A phenylalanine on a loop of the target sits among the side chains of a nanobody, and that is where we begin. The target is a DUF4160 domain-containing protein from Rhodobacterales, or possibly one domain of it.

Target sequence: MPVLVRLQYCVIAMYSNDHNPPHFHILGFDGREAEMRLANLEVAKGNVDRRAIKEAVAWAEPRLDKLKETWNDLQS

Starting nanobody: EVQLVESGGGLVQPGGSLRLSCTTSTSISNFFLMGWYRQAPGKQRELVASILRDGFPYYADSMKGRFTISRDNARNTVFLEMNNLTTEDTAVYYCNAVKYGRGLRQEQYWGQGTQVTVSS

Here is the predicted structure of the unmutated complex.
């Protein structure tokens, strides 16, 4: 499981051979998880603490181009 | 077949300390995340602390500084050290383990719980 970063309220991961559309996973330390779409940085599935959502967006926004590259590489 | 067994609960006076243990039937290195939750009567179950496979701990805000979570891979055990207990800490404490199976499907396992009672 490729962890991209550990944040204060969550871990962000992106999986190989995952379903479309492009997304990453937000893994809460309380066992909840959510999927966030790369296209608009909105939660498409699941739920996690609001603070985890906020910091995931803040982390991902300046890295969107790299995240899209990472997605493409993982789905090859 | 995964079984989690908590121990170490009991009756303690305010200001006292307890150490909870959660022993698993399989290697704890198989779990992405393990943690302790608690549930007081009439309340929802809440996270106390959790620990990633690499040993990184997380604590709920209200537990900060009083509780310590740790893991011992050789004993297949996760510990919760609880200090400076108050009556508000009275609850059933549950061990939880999370792993991702084939196809990255999340699987969660729960113990039966251990009672902690803080009484003056």
């Amino acid at each position: 499981m490729p962890v991209l970063v550990r944040l204060q309220y969550c871990v962000i991961a992106m999986y190989s051979n995952d379903h479309n559309p492009p997304h990453f996973h937000i893994l809460g330390f309380d066992g909840r998880e959510a999927e966030m779409r790369l296209a608009n940085l909105e939660v498409a599935k699941g739920n996690v603490d609001r603070r985890a959502i906020k910091e995931a967006v803040a982390w991902a926004e300046p890295r969107l181009d790299k995240l899209k590259e990472t997605w493409n590489d993982l789905q090859s | 077949e995964v079984q989690l067994v908590e121990s170490g609960g009991g009756l303690v006076q305010p200001g006292g300390s307890l150490r909870l243990s959660c022993t698993t039937s399989t290697s704890i290195s198989n779990f992405f995340l393990m943690g302790w939750y608690r549930q007081a009567p009439g309340k929802q179950r809440e996270l106390v602390a959790s620990i990633l496979r690499d040993g990184f701990p997380y604590y709920a805000d209200s537990m900060k500084g009083r509780f310590t979570i740790s893991r011992d891979n050789a004993r297949n055990t996760v510990f919760l050290e609880m200090n400076n207990l108050t009556t508000e800490d009275t609850a059933v404490y549950y061990c939880n383990a999370v792993k991702y199976g084939r196809g990255l499907r999340q699987e969660q396992y729960w113990g039966q719980g251990t009672q902690v009672t803080v009484s003056s």

Residues are numbered sequentially along each chain, with no antibody numbering scheme. All structures and effects here come from computation, and none from experiment.

That phenylalanine is the target's F29, met by the binder's L33, S50, L52, F56 and Y58. Nearby, the binder's F32 lies against the target's M1, V11 and L27, while CDR3 reaches Y15, G31 and E33. Each step makes a mutation in the binder and is judged against the current lead, the best design so far.

Problem: The binder's Q106, in CDR3, hydrogen bonds to the backbone of the target's G31. What does Q106R do?

Solution: It is predicted to impair binding, so the starting design stays. The variant has no reliable placement on the target, which leaves the cause uncertain, though arginine may be too long for this spot.

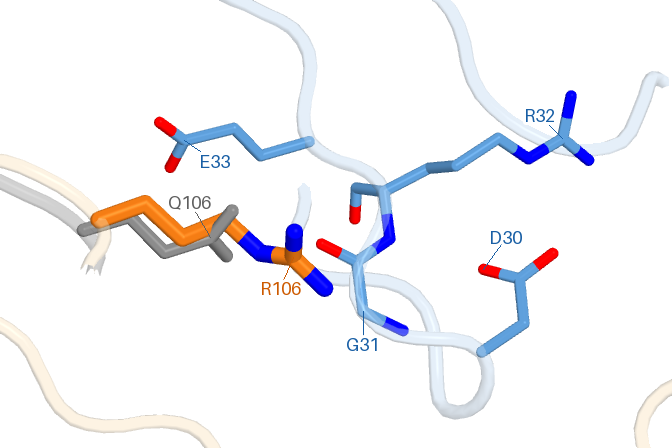
Q106R laid onto the earlier pose near D30, G31, R32 and E33, with the old side chain gray, the new one orange and the target's residues blue. These views use one predicted model apiece and draw its polar contacts as dashes; only those that persist from model to model count as bonds in the text.

Problem: R105, also in CDR3, makes no lasting contact with the target. What comes of R105N?

Solution: The mutation is expected to help, and it enters the current lead. N105 makes no lasting contact either, so the contacts do not explain the gain.

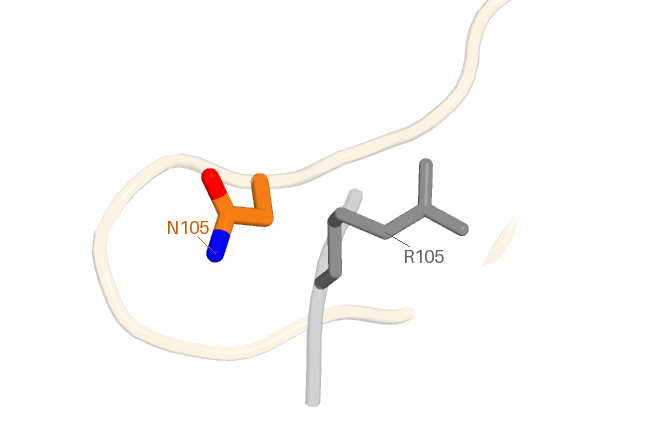
R105N, with no target residue close enough to be drawn.

Problem: Y58, in CDR2, rests against the target's F29. How does Y58I fare?

Solution: It is predicted to impair binding severely and is dropped. No dependable pose emerges. A branched aliphatic side chain probably cannot replace the broad face that a ring offers F29.

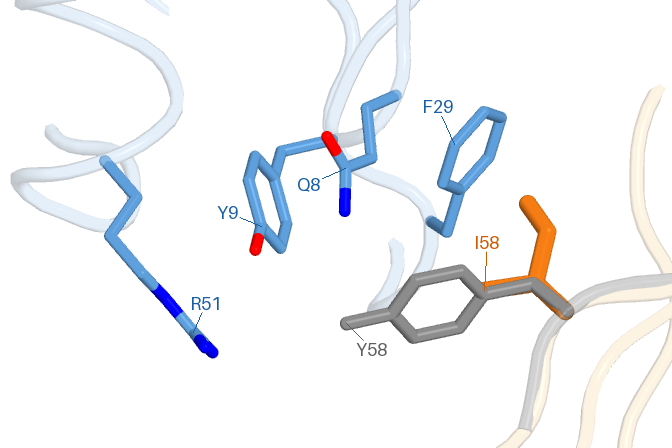
Y58I laid onto the earlier pose near the target's Q8, Y9, F29 and R51.

Problem: In the current lead, Q106 hydrogen bonds to the target's E33. What happens with Q106S?

Solution: Binding is predicted to improve, and we keep the serine. It still bonds to E33, and the binder's F32 gains the target's V3, although the binder's Y37 stops packing on D30 and R102 loses a bond to the N17 backbone. A short hydroxyl side chain may provide the E33 bond with less crowding.

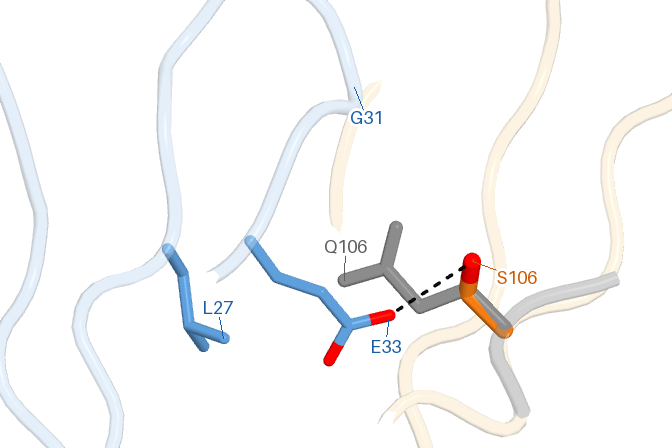
Q106S beside the target's L27, G31 and E33.

Problem: Y100, in CDR3, lies against the target's L27, G31 and E33 and hydrogen bonds to the backbone of G28 and R32. What is the effect of Y100F?

Solution: This is expected to help and is carried forward. F100 keeps the packing without those hydrogen bonds, and the backbone of the binder's G101 gains a bond to the target's Y15. Perhaps the ring is what matters, and shedding the hydroxyl lets the loop settle.

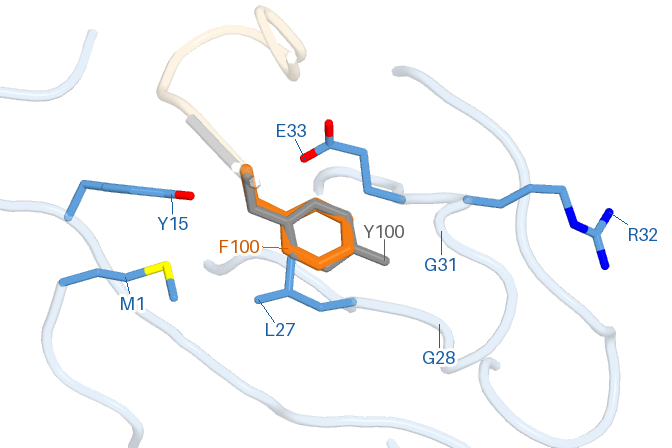
Y100F among the target's M1, Y15, L27, G28, G31, R32 and E33.

Problem: R102, in CDR3, leans on the target's Y15 and D18 and hydrogen bonds to the S16 backbone. What should we expect from R102Y?

Solution: It is predicted to impair binding, so arginine stays. Tyrosine makes the same contacts, but G101 loses its bond to Y15. Giving up a positive charge beside the acidic D18 may also cost something.

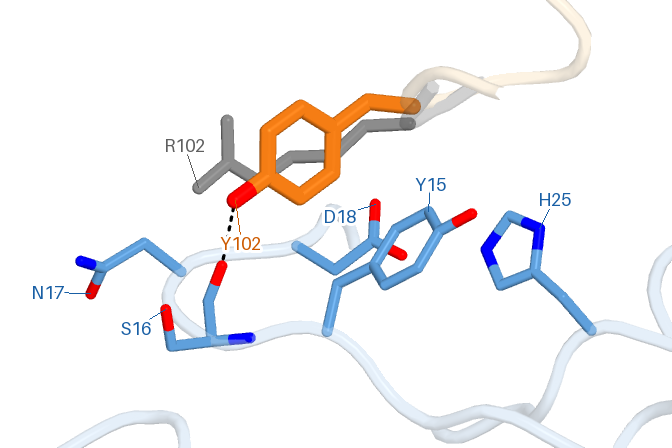
R102Y near the target's Y15, S16, N17, D18 and H25.

Problem: Return to Y58 and its contact with the target's F29. What does Y58L do?

Solution: It is expected to hurt badly and is set aside. Leucine still reaches F29, while the bond from G101 to Y15 disappears. As with isoleucine, a greasy side chain seems a poor substitute for tyrosine's ring.

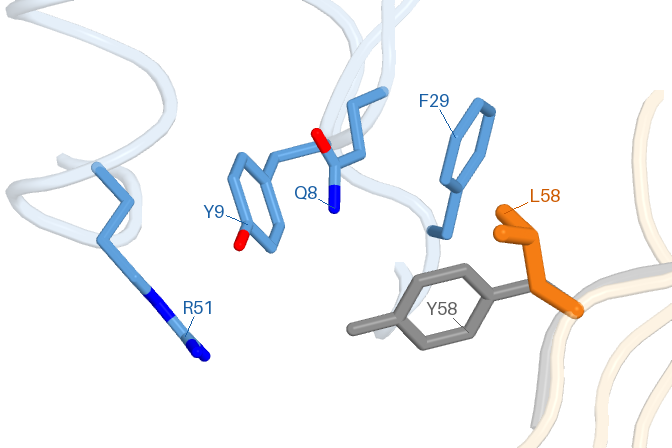
Y58L near the target's Q8, Y9, F29 and R51.

Problem: L104, in CDR3, lies across the target's E33, A34, E35 and K45. How does L104T compare?

Solution: The prediction is that it impairs binding, and leucine remains. Threonine only grazes E33. The binder's S106 loses its bond to E33, and R102 trades its D18 contact for a bond to the N17 backbone. Even charged residues offer nonpolar stems to pack against, and threonine is probably too short to cover them.

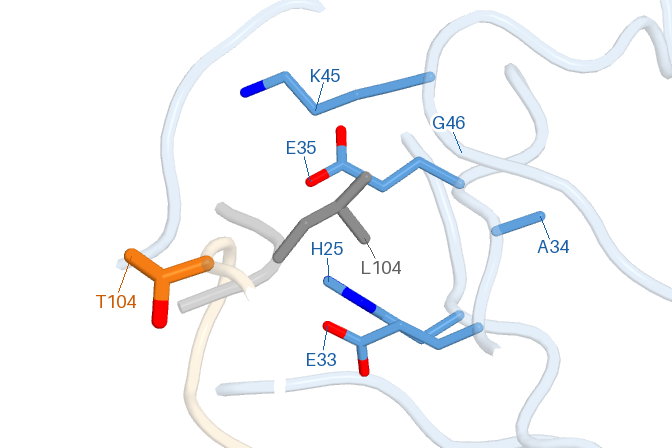
L104T near the target's H25, E33, A34, E35, K45 and G46.

Problem: Take the same L104, spanning the target's E33 to E35 and K45. What about its isomer, in L104I?

Solution: This is expected to hurt and is not kept. Isoleucine touches E33, K45 and G46 but misses A34 and E35. Like threonine, it branches close to the backbone, which suggests that leucine's shape matters.

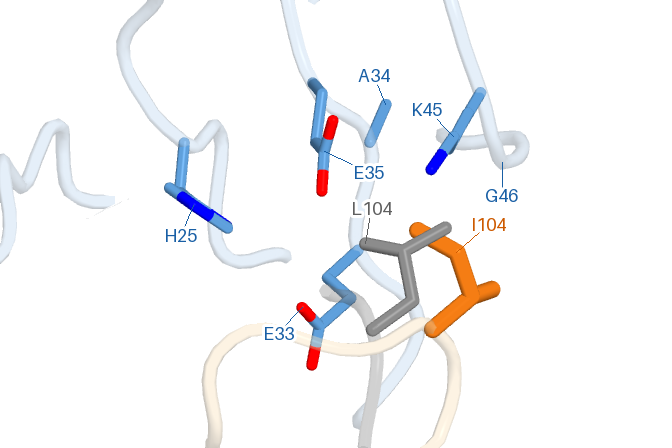
L104I near the target's H25, E33, A34, E35, K45 and G46.

Problem: F56, in CDR2, sits against the target's R6 and F29. What follows from F56A?

Solution: It is predicted to impair binding, and the current lead stands. Alanine holds no lasting contact, presumably because a methyl group cannot reach either partner.

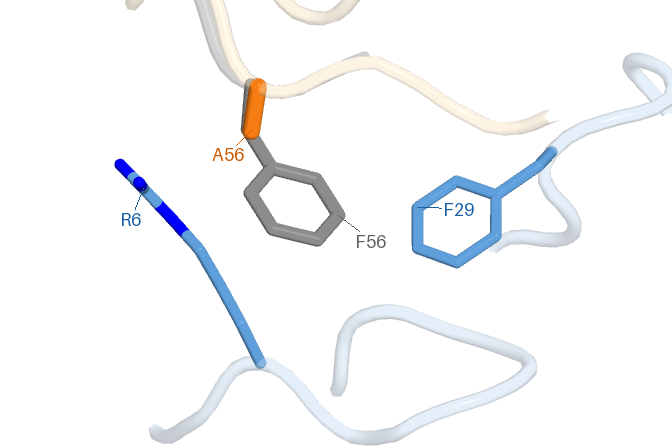
F56A with the target's R6 and F29.

Problem: With F56 still against the target's R6 and F29, what does F56L give?

Solution: Leucine is expected to hurt, so we retain phenylalanine. L56 meets R6 but loses F29. A flat ring appears better suited to lying against an arginine and another ring at once.

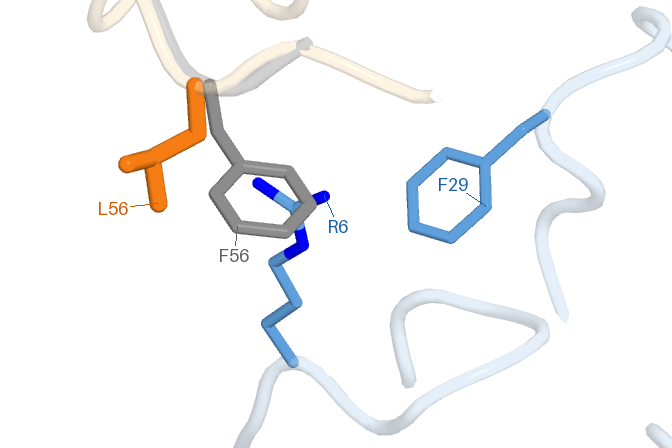
F56L with the target's R6 and F29.

Problem: L52, in CDR2, is in contact with the target's V11 and F29. What is the result of L52G?

Solution: Binding is predicted to be greatly impaired, and the mutation is discarded. The variant cannot be placed with confidence. Removing the side chain probably leaves a hole in the hydrophobic cluster, and glycine may also loosen CDR2.

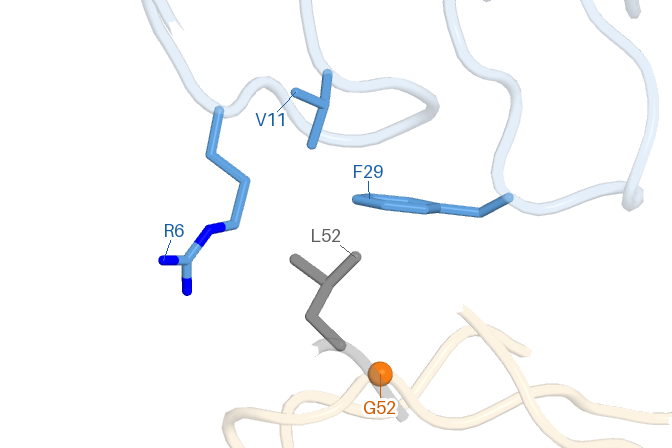
L52G near the target's R6, V11 and F29.

Problem: Starting again from L52 between the target's V11 and F29, how does L52I fare?

Solution: It is predicted to leave binding about the same, and the current lead keeps leucine. Isoleucine holds F29 and lets go of V11. Nonpolar bulk against F29 therefore seems to be the main requirement here.

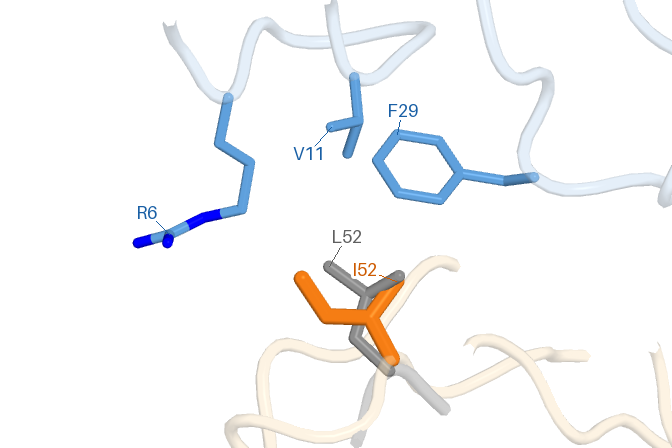
L52I near the target's R6, V11 and F29.

Problem: Y58 still lies against the target's F29. What does Y58G do?

Solution: It is expected to hurt greatly and is rejected, with no trustworthy pose to inspect. Glycine, isoleucine and leucine all fall far short, which points to the aromatic ring, although a role for the hydroxyl is untested.

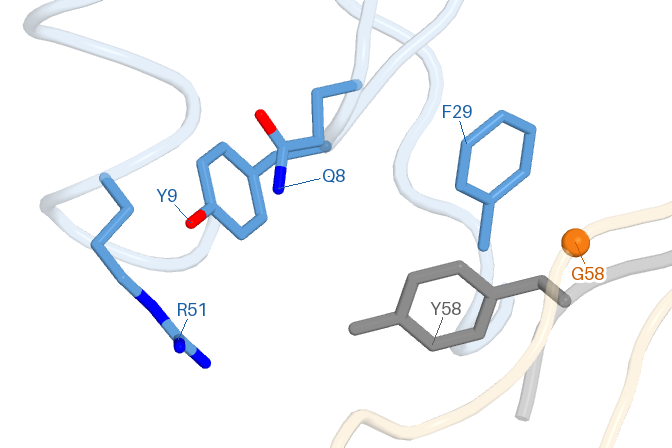
Y58G near the target's Q8, Y9, F29 and R51.

Problem: G103, in CDR3, just brushes the target's D18, H19, H25 and E35. What happens with G103Y?

Solution: Little change in binding is predicted, and glycine stays. Tyrosine settles against H19. The binder's R102 gains a bond to the N17 backbone and the S106 backbone gains one to E33, but G101 loses its bond to Y15. These gains and losses may simply cancel.

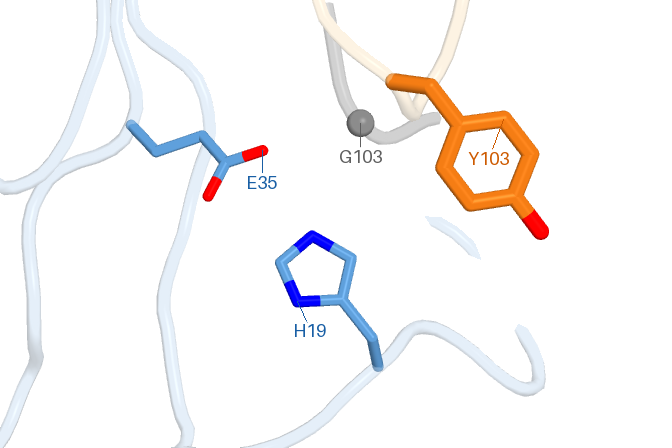
G103Y beside the target's H19 and E35.

Problem: S106 hydrogen bonds to the target's E33. What is the effect of S106H?

Solution: It is expected to hurt, so serine remains. Histidine only skims G31 and E33, and the hydrogen bond is gone. Its ring is polar but probably too bulky to line up with E33.

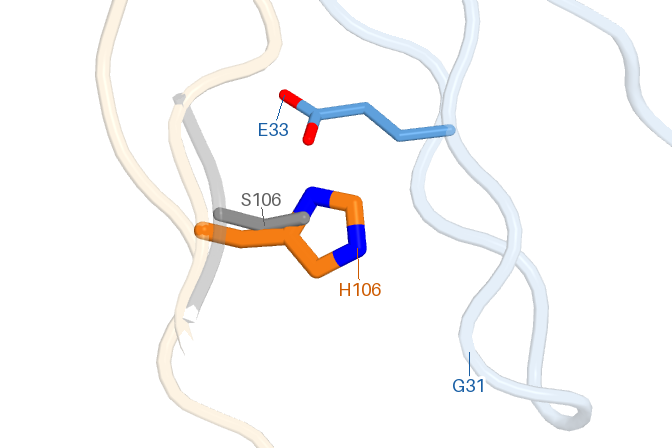
S106H beside the target's G31 and E33.

Problem: From the same S106, bonded to the target's E33, where does S106M take us?

Solution: It is predicted to impair binding sharply and is not adopted. Methionine makes only glancing contact with G31 and E33, and the binder's Q108 loses its bond to the G31 backbone. A long side chain with no hydrogen bond donor cannot serve E33 and may disturb its neighbours.

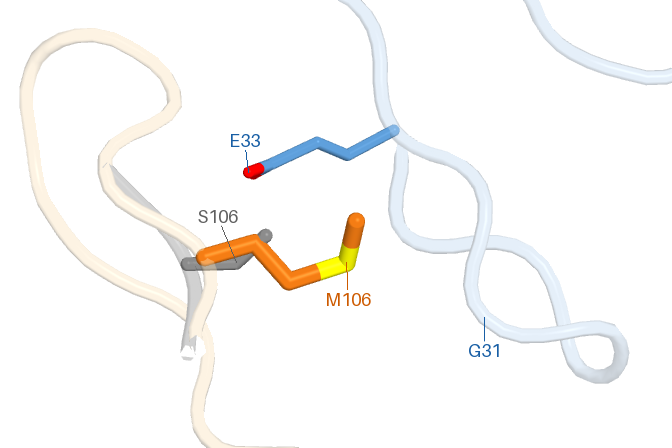
S106M beside the target's G31 and E33.

Problem: F32, in CDR1, nestles against the target's M1, V3, V11 and L27. What does F32W do?

Solution: It is expected to hurt a great deal, and phenylalanine stays. Tryptophan keeps V11 and L27 but exchanges M1 and V3 for F29. The binder's L52 loses V11, and F100 shifts from G31 and E33 to the target's P2 and V3. The larger ring seems to overfill the patch and displace the side chains around it.

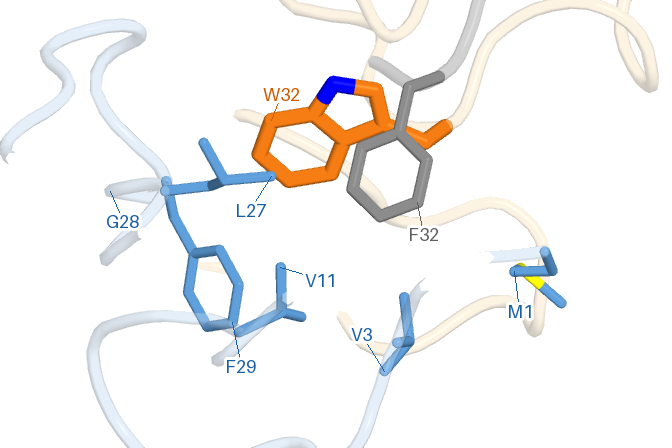
F32W among the target's M1, V3, V11, L27, G28 and F29.

Problem: R102 lies against the target's Y15 and D18 and bonds to the S16 backbone. How does R102E fare?

Solution: Binding is predicted to be strongly impaired, so the current lead holds. Glutamate keeps only Y15, and the binder's L104 loses A34. Repulsion from D18 is a likely cause, and it fits the order seen here: positive arginine, then neutral tyrosine, then negative glutamate.

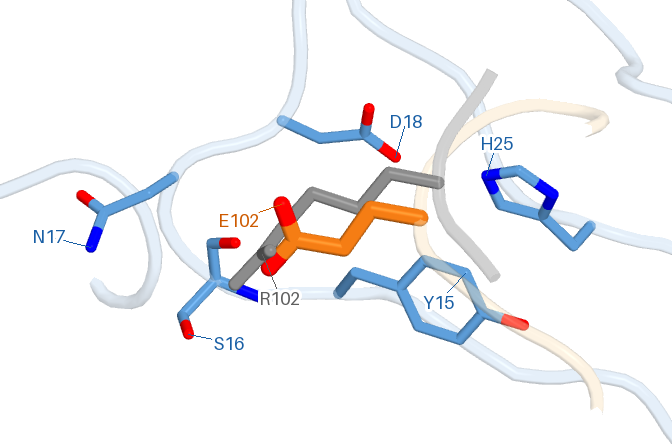
R102E near the target's Y15, S16, N17, D18 and H25.

The best design overall is Y100F+R105N+Q106S. It has a confidently modelled interface and is predicted to bind far better than the starting nanobody.

Final sequence: EVQLVESGGGLVQPGGSLRLSCTTSTSISNFFLMGWYRQAPGKQRELVASILRDGFPYYADSMKGRFTISRDNARNTVFLEMNNLTTEDTAVYYCNAVKFGRGLNSEQYWGQGTQVTVSS

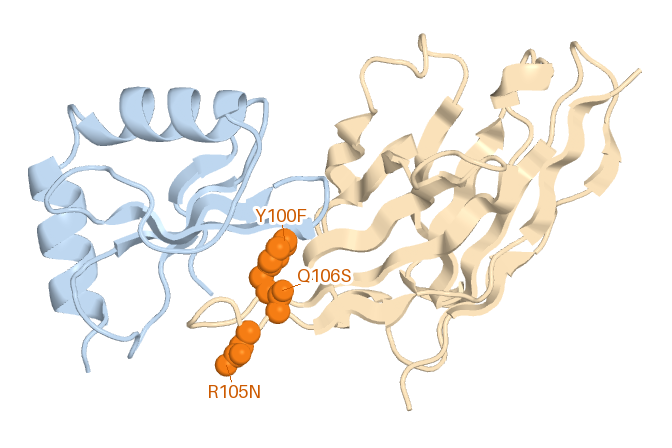
The final complex, with the target pale blue, the binder pale orange and the side chains that differ from the start as orange spheres.

So what does this target want from a binder? The predictions favor a hydrophobic collar around its F29, with aromatic rings at binder positions 56 and 58 and leucine or isoleucine at 52. They favor phenylalanine over tryptophan at 32, against the target's M1, V3, V11 and L27, and phenylalanine over tyrosine at 100.

Along the rest of CDR3, they favor arginine at 102 beside the target's Y15 and D18, leucine at 104 across E33 to E35 and K45, and a small hydrogen bond donor, serine, at 106 facing E33. Asparagine is preferred to arginine at 105 for reasons unknown, and 103 accepts glycine or tyrosine. The framework's Y37 and L47 against the target's D30, and its D61 paired with R51, persist in the model but are untested.

The changes to avoid, by these predictions, are removing a ring at 56 or 58, emptying 52, enlarging 32, placing an acid at 102, branching near the backbone at 104 and adding bulk at 106.